Design review of a minibinder against a C-N hydrolase superfamily protein

The target is a C-N hydrolase superfamily protein, or possibly one domain of it.

Target sequence: MKLLGYFRSLPTVSPNGGQLYSEVKGDVDDTHIALYARDIPDPTKFDRRVVAAANRYGDVIVVSARHHDKLMNAQLKRLKEVGVIETTHTREQGFIDNYGQWMSREEAAIVAREAGQTNQVRLKNTPFKELFSEDLY

Starting binder sequence: GLSPGMRRLAAIVAEYDALVRRFDAGEVPAAEVDAAYDELLARMRRVVREQGVDMGDFQPYKDEFDRLQGEFMDRDIERERRRRQ

Structure prediction before any mutation:
């Protein structure tokens, strides 16, 4: 988001009945309205967000709503049974973004925070460094 | 010390650890461990939410819980494979 400026309402309305505003050029106070614009998105992709929890075993990525939930464990069990992975033990835990790209917990924390995806206020407003699926839901 | 929430998490992990050990000893079937896993995981998540456990404090307990689950699954898979020999 990019701050465009601060504005005050005018006592008159537009020809269509809408509220008119003018930009504040001097000192800003709490009666003024901040106006923001979204950054212009890259036309080849959407805004980035976290979409799934994931474990990585070499070139194999196993995804679910949460790390080691029932669905993930069922996938891990089957993959080991057929020899695609050597163990069901955790190796790398992370997340997948909406472009299908692997993210570490640290990268995912930045992406989720910027996308407004965290559903809990962490204690003392300390920025968390690593994302956990419990931060999402 | 440990906060009340962290003590509850430790107890849940210990309960699961004991169950996995009983499975290893042949004292309980795999299905019992599977059912308990779902209940204990849900209970762990409820403790985190209700007690306001910081994620940095939670993660070591979740890591140990996941490690125990991996031991169980690997052992269960290996026993099933040998049974079919």
């Amino acid at each position: 988001m990019k701050l465009l400026g601060y504005f005050r309402s005018l006592p008159t309305v537009s020809p269509n009945g809408g509220q008119l505003y003018s930009e504040v050029k001097g000192d800003v106070d709490d009666t003024h309205i901040a106006l923001y614009a979204r950054d212009i998105p890259d036309p080849t992709k959407f805004d980035r967000r976290v979409v799934a929890a994931a474990n990585r075993y070499g070139d194999v990525i196993v995804v679910s709503a949460r790390h080691h939930d029932k669905l993930m464990n069922a996938q891990l069990k089957r993959l080991k049974e057929v020899g695609v992975i050597e163990t069901t033990h955790t190796r790398e835990q992370g997340f997948i973004d909406n472009y299908g790209q692997w993210m570490s917990r640290e990268e995912a924390a930045i992406v989720a925070r910027e996308a407004g995806q965290t559903n809990q206020v962490r204690l003392k407003n300390t920025p968390f460094k690593e994302l956990f699926s419990e931060d999402l839901y | 010390g440990l906060s009340p929430g962290m003590r509850r998490l430790a107890a849940i992990v210990a309960e699961y650890d004991a169950l996995v050990r009983r499975f290893d000893a042949g004292e309980v079937p795999a299905a019992e461990v599977d059912a308990a896993y779902d209940e204990l995981l849900a209970r762990m998540r409820r403790v985190v939410r209700e007690q306001g456990v910081d994620m940095g404090d939670f993660q070591p307990y979740k890591d140990e819980f996941d490690r125990l689950q991996g031991e169980f699954m690997d052992r269960d898979i290996e026993r099933e494979r040998r049974r079919r020999q």

All structures and effects on binding described here are a model's predictions, presumably reasonable but not measured.

1. The L41->I variant's predicted binding to the target parallels that of the starting design. L41, on the binder's second helix, only grazes target H68 and D69, and isoleucine holds no steady contact with the target. Exchanging one aliphatic shape for another probably matters little at so marginal a contact. The starting design remains the running best.

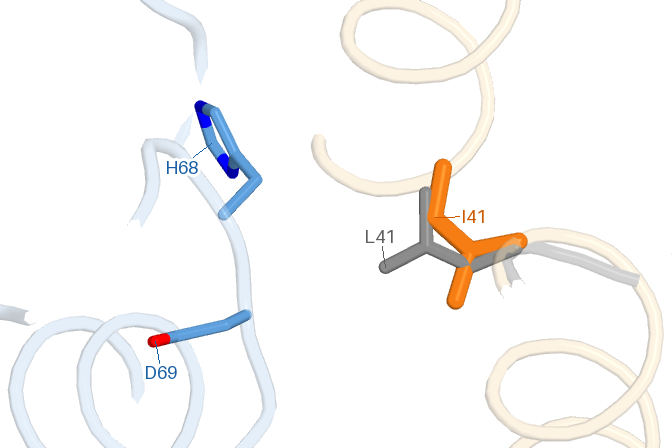
L41->I near target H68 and D69, with the old side chain in gray, the new one in orange and the target's residues in blue. In every panel, a dashed line is a polar contact in that particular model; the description keeps to bonds found in a majority of the models.

2. From what the model says, Q69->N likely enhances binding greatly. On the binder's third helix, Q69 rests against target N73, whereas asparagine forms a hydrogen bond with it. Being one methylene shorter may bring the amide into register with its partner. Nearby, target K77 trades a salt bridge with binder D76 for one with binder D34 and gains contact with binder M73, while binder D74 loses its salt bridge to target K80, so the benefit may reflect a wider resettling. The substitution is carried forward.

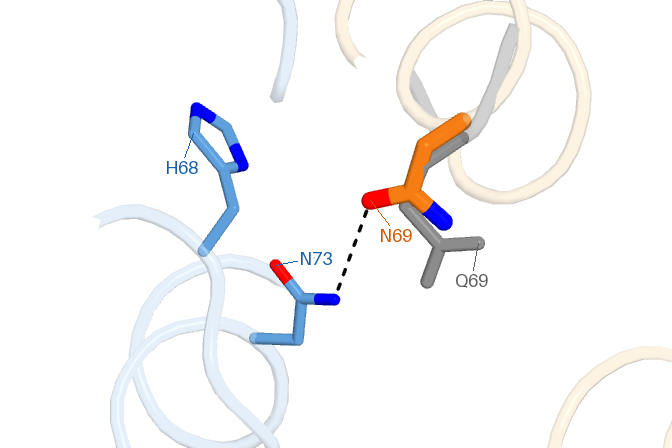
Q69->N with target H68 and N73.

3. Under K62->E, the interface is predicted to become much weaker. In the running best, K62 on the third helix lightly touches target H67. Glutamate lies against target H68 but brings its negative charge close to target E134, and repulsion is a plausible cause of the decline. Although some contacts appear elsewhere, the binder loses the salt bridge from D34 to target K77 and the hydrogen bonds from D66 to target Q93 and from the G70 backbone to target T88. K62 stays.

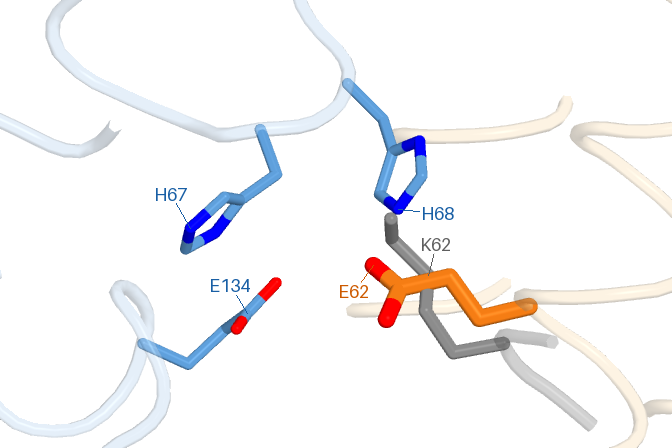
K62->E with target H67, H68 and E134.

4. Relative to the running best, M55->E is predicted to be highly detrimental to binding. M55, on the third helix, nestles against target R122 and F132. Glutamate gives up those contacts and sits against target E134 instead of pairing with the arginine. The likely cost is lost packing together with two carboxylates side by side. The substitution is dropped.

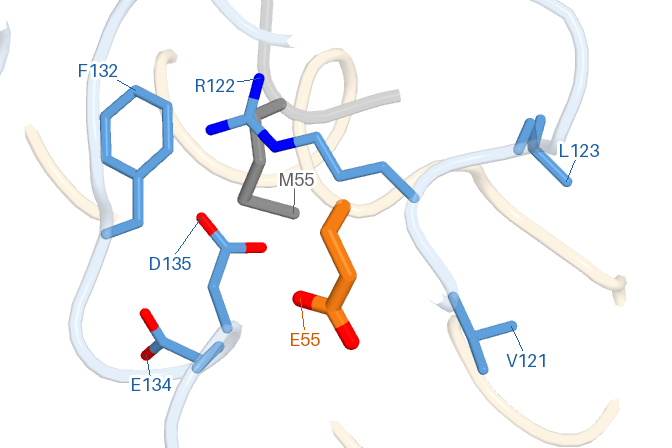
M55->E with target R122, F132, E134 and D135.

5. The variant with Y37->N and G70->A outperforms the running best in predicted binding. On the second helix, Y37 hydrogen-bonds to the backbone of target H68, while asparagine merely brushes target N73. On the third helix, alanine preserves the backbone hydrogen bond from G70 to target T88 and adds packing against target T88 and H89. That packing, with alanine's greater preference for a helix, may outweigh the loss of the tyrosine's bond and of the one between binder D66 and target Q93. Neither substitution is tested alone, so the credit belongs to the pair, and both are carried forward.

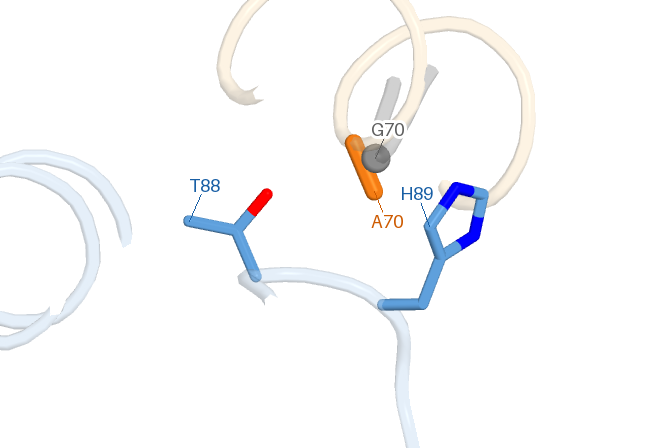
G70->A with target T88 and H89.

6. According to the model, D34->G with M73->R likely diminishes binding sharply. In the running best, D34 on the second helix forms a salt bridge with target K77, and M73 on the third lies across target N73, K77 and T88. The variant cannot be placed reliably on the target, so its contacts are unknown. Glycine removes the lysine's acidic partner and may loosen the helix, while arginine would put positive charge near that same lysine. Either could be responsible, and neither is kept.

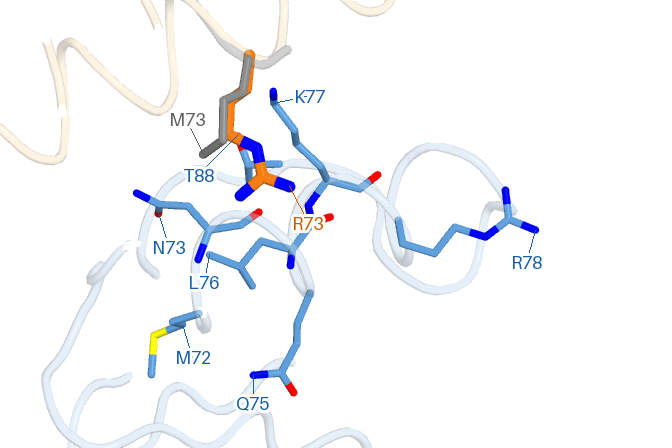
M73->R laid onto the earlier design's pose, with target N73, K77 and T88 among the residues drawn.

7. Under G52->Q, the interface is expected to become neither stronger nor weaker. G52 sits in a binder loop, just within reach of target L123, and glutamine settles against that leucine. An added contact from a flexible polar side chain at the periphery apparently contributes little. The running best keeps G52.

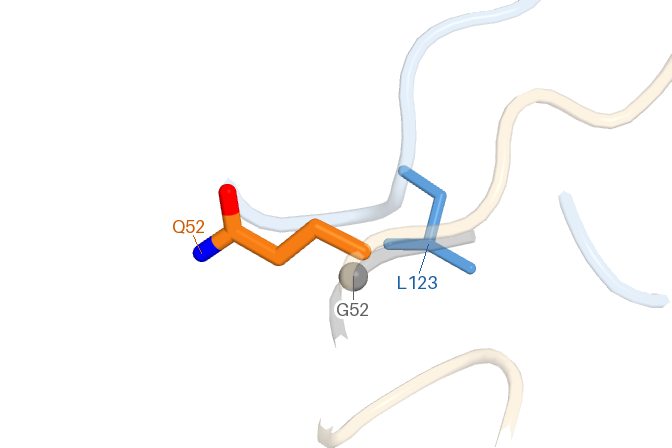
G52->Q with target L123.

8. E71->Q with E78->R is predicted to be strongly detrimental to binding relative to the running best. Both positions are on the third helix, where E71 skims target H89 and E78 forms a salt bridge with target K80. Neither replacement maintains contact with the target. Binder Q59 gains a hydrogen bond to target E130 and binder D74 a salt bridge to target K80, but binder D38 and R45 lose their salt bridges to target K70 and E134, and binder A70 loses its packing against target T88. Removing negative charge near a basic stretch of the target may be unfavorable, though the two effects cannot be separated. Both substitutions are dropped.

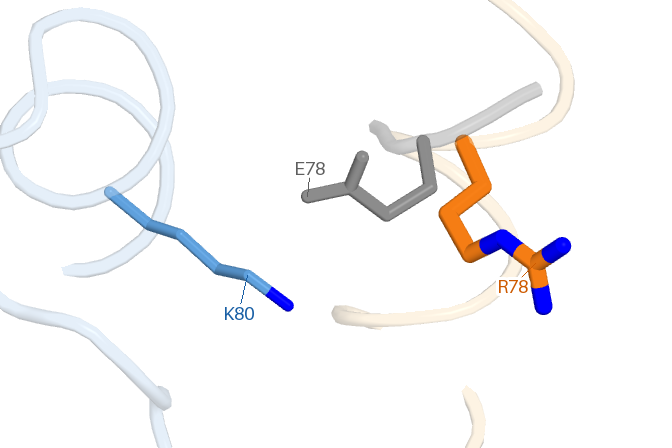
E78->R with target K80.

9. The M55->N variant's modelled binding outperforms that of the running best. Methionine here contacts target R122, F132 and E134. Asparagine retains the contact with F132 and adds a hydrogen bond to target D135. Set beside the glutamate of round 4, this suggests that the site welcomes a polar group that can donate a hydrogen bond to the acidic patch without bringing negative charge. N55 is carried forward.

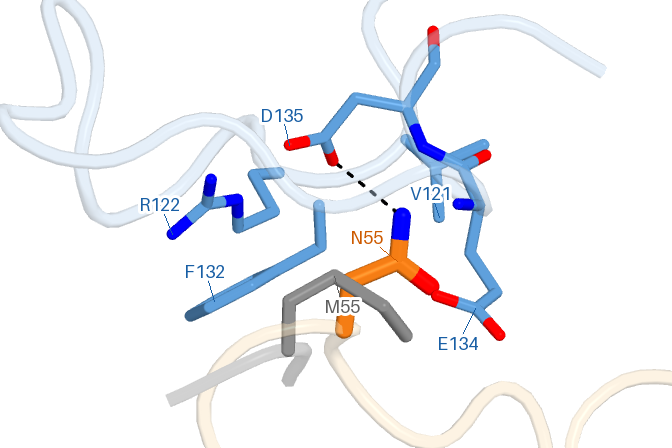
M55->N with target R122, F132, E134 and D135.

10. From what the model says, R67->N with D74->L likely diminishes binding severely. Both lie on the third helix. R67 has only a glancing contact with target H89, but D74 sits against target K80 and T87 and hydrogen-bonds to target T87 and T88, including the T88 backbone. No dependable bound arrangement emerges for the variant. A leucine side chain cannot make those bonds, which makes it the likelier cause, although this round does not isolate it. The running best is unchanged.

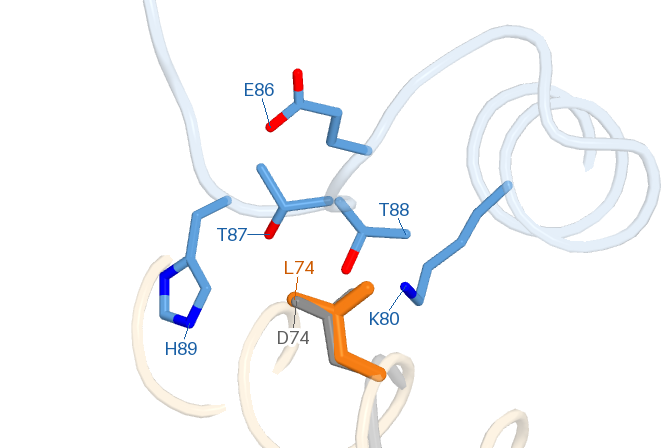
D74->L laid onto the earlier design's pose, with target K80, T87, T88 and H89.

11. Under D74->E and I77->R, the interface is predicted to become far weaker. D74 holds its hydrogen bonds to target T87 and T88 in the running best, and I77, a turn further along the third helix, leans on target K77, K80 and E81. The model finds no convincing placement for the variant. Glutamate preserves the charge but may be too long for the threonine bonds, and arginine would put a positive group beside the target's lysines. The blame cannot be divided, and both are discarded.

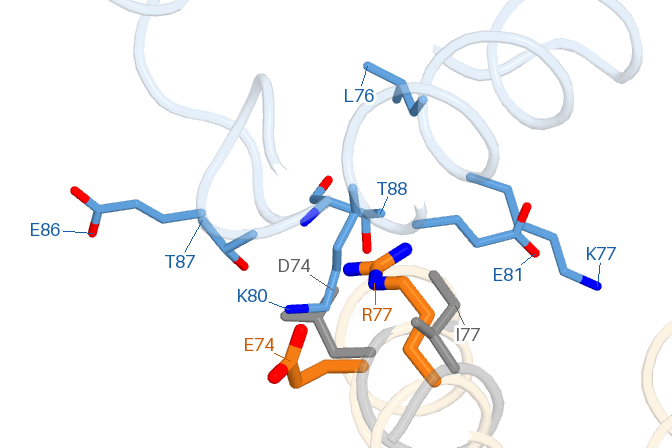
D74->E and I77->R laid onto the earlier design's pose, with target K77, K80, E81, T87 and T88.

12. Compared with the running best, K62->Y is expected to be very detrimental to binding. K62 at this stage hydrogen-bonds to the backbone of target H67. Tyrosine instead makes hydrogen bonds to target H67 and R105 and lies against target H68 and F132. Binder L41 also gains contact with target H68, while binder A70 loses its packing against target T88. These contacts do not readily explain so large a decline, though the loss of positive charge near target E134 may contribute. K62 is retained.

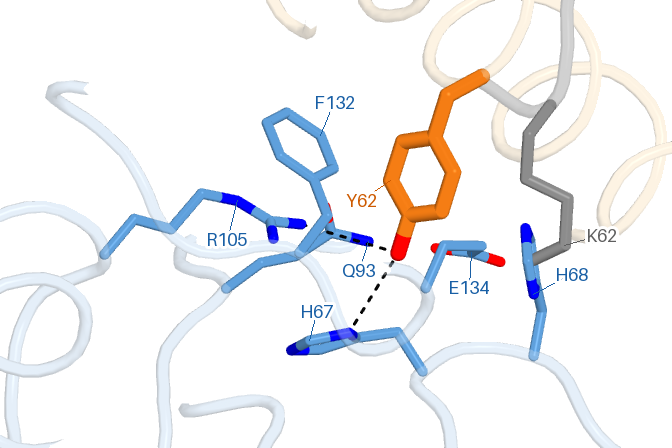
K62->Y with target H67, H68, R105, F132 and E134.

13. The variant with E71->Q and M73->N underperforms the running best in predicted binding by a wide margin. Glutamine loses the faint contact that E71 has with target H89. Binder M73 rests on target N73 and T88, and its replacement keeps both contacts, reaches target K77 and hydrogen-bonds to target N73. Elsewhere, binder D38 and L41 gain contacts, but binder K62 comes close to the like charge of target R105 and binder A70 no longer packs against target T88. A short amide may be a poor substitute for methionine's nonpolar surface, yet E71->Q also features in round 8 and cannot be cleared. Neither is kept.

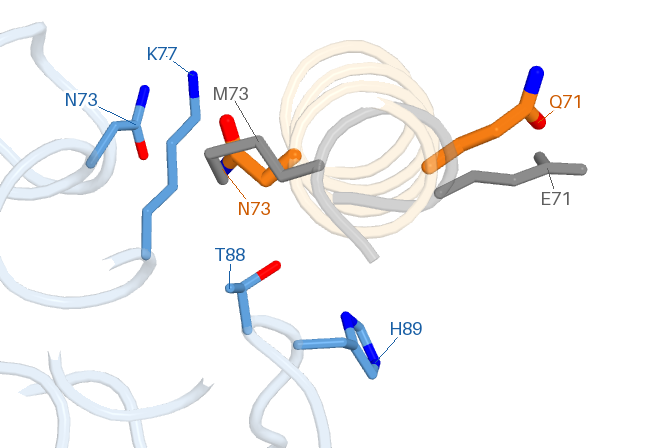
M73->N and E71->Q with target N73, K77, T88 and H89.

14. The model indicates that E71->D likely has no appreciable effect on binding. Where glutamate only grazes target H89, aspartate hydrogen-bonds to it through both side chain and backbone, with the negative charge preserved. The new bonds may simply replace ones otherwise made with water. E71 stays in the running best.

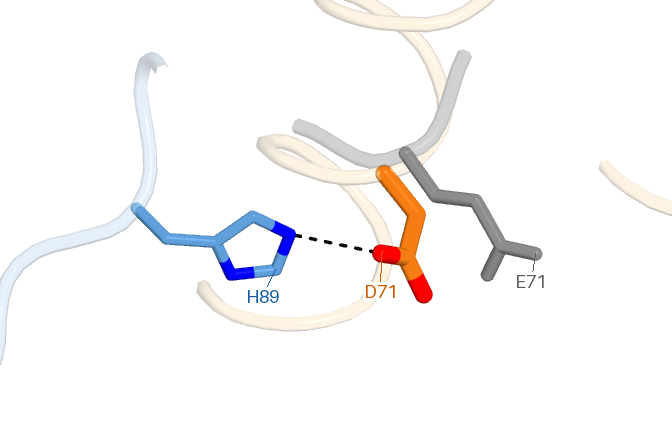
E71->D with target H89.

15. Under K62->Q, the modelled interface becomes weaker. Lysine's hydrogen bond to the backbone of target H67 disappears, and glutamine makes only slight contact with target E134. With acidic, aromatic and neutral amide replacements all falling short, the position appears to favor a long, flexible, positively charged donor. The substitution is dropped.

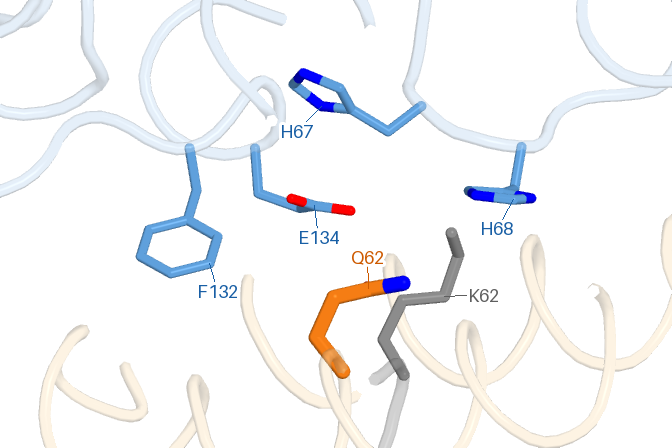
K62->Q with target H67, H68, F132 and E134.

16. Relative to the running best, A70->H is predicted to be severely detrimental to binding. Histidine keeps alanine's backbone hydrogen bond to target T88 and its packing against target T88 and H89. It adds contact with target H68 and hydrogen bonds to H68 and T88. Binder D66 also bonds to target H68, but binder K62 loses its bond to the backbone of target H67. The ring may be too bulky for this close approach, gaining local contacts at the expense of the neighboring fit. A70 stays.

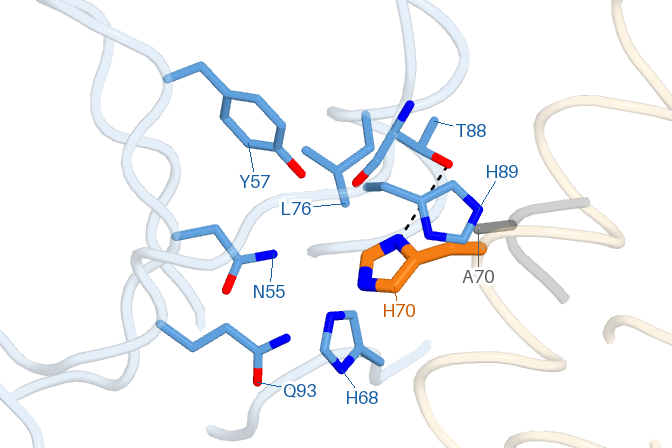
A70->H with target H68, T88 and H89 among the residues drawn.

The best design overall is the one from round 9, which carries Y37->N, M55->N, Q69->N and G70->A. It is predicted to bind far better than the starting design, and its interface is modelled with confidence.

Final binder sequence: GLSPGMRRLAAIVAEYDALVRRFDAGEVPAAEVDAANDELLARMRRVVREQGVDNGDFQPYKDEFDRLNAEFMDRDIERERRRRQ

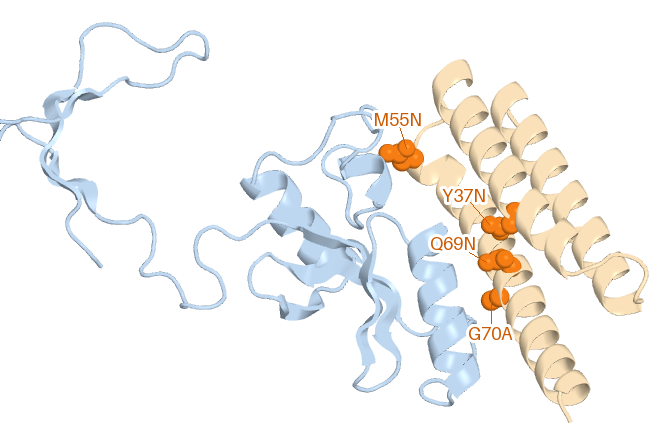
The final complex, with the target in pale blue, the binder in pale orange and the side chains that differ from the start as orange spheres.

The predictions favor a binder that engages this target mainly through its third helix, supported on the second by D38 against target K70 and R45 against target R66 and E134. The clearest preferences come from single substitutions: asparagine at 69 to hydrogen-bond with target N73, asparagine at 55 to touch target F132 and bond to target D135, and lysine at 62 to reach the backbone of target H67. Evidence drawn mostly from paired substitutions, and so less certain, favors a small alanine at 70 against target T88 and H89, aspartate at 74 for target T87 and T88, and nonpolar M73 and I77 along the target surface from N73 to E81. Binder positions 41 and 52 tolerate the changes tried, and either acid serves at 71.

The predictions argue against acids at binder positions 55 and 62, which lie near target E134, and against bulky rings at 62 and 70, even when these add hydrogen bonds. More tentatively, they also disfavor adding arginine or removing acids opposite target K77 and K80.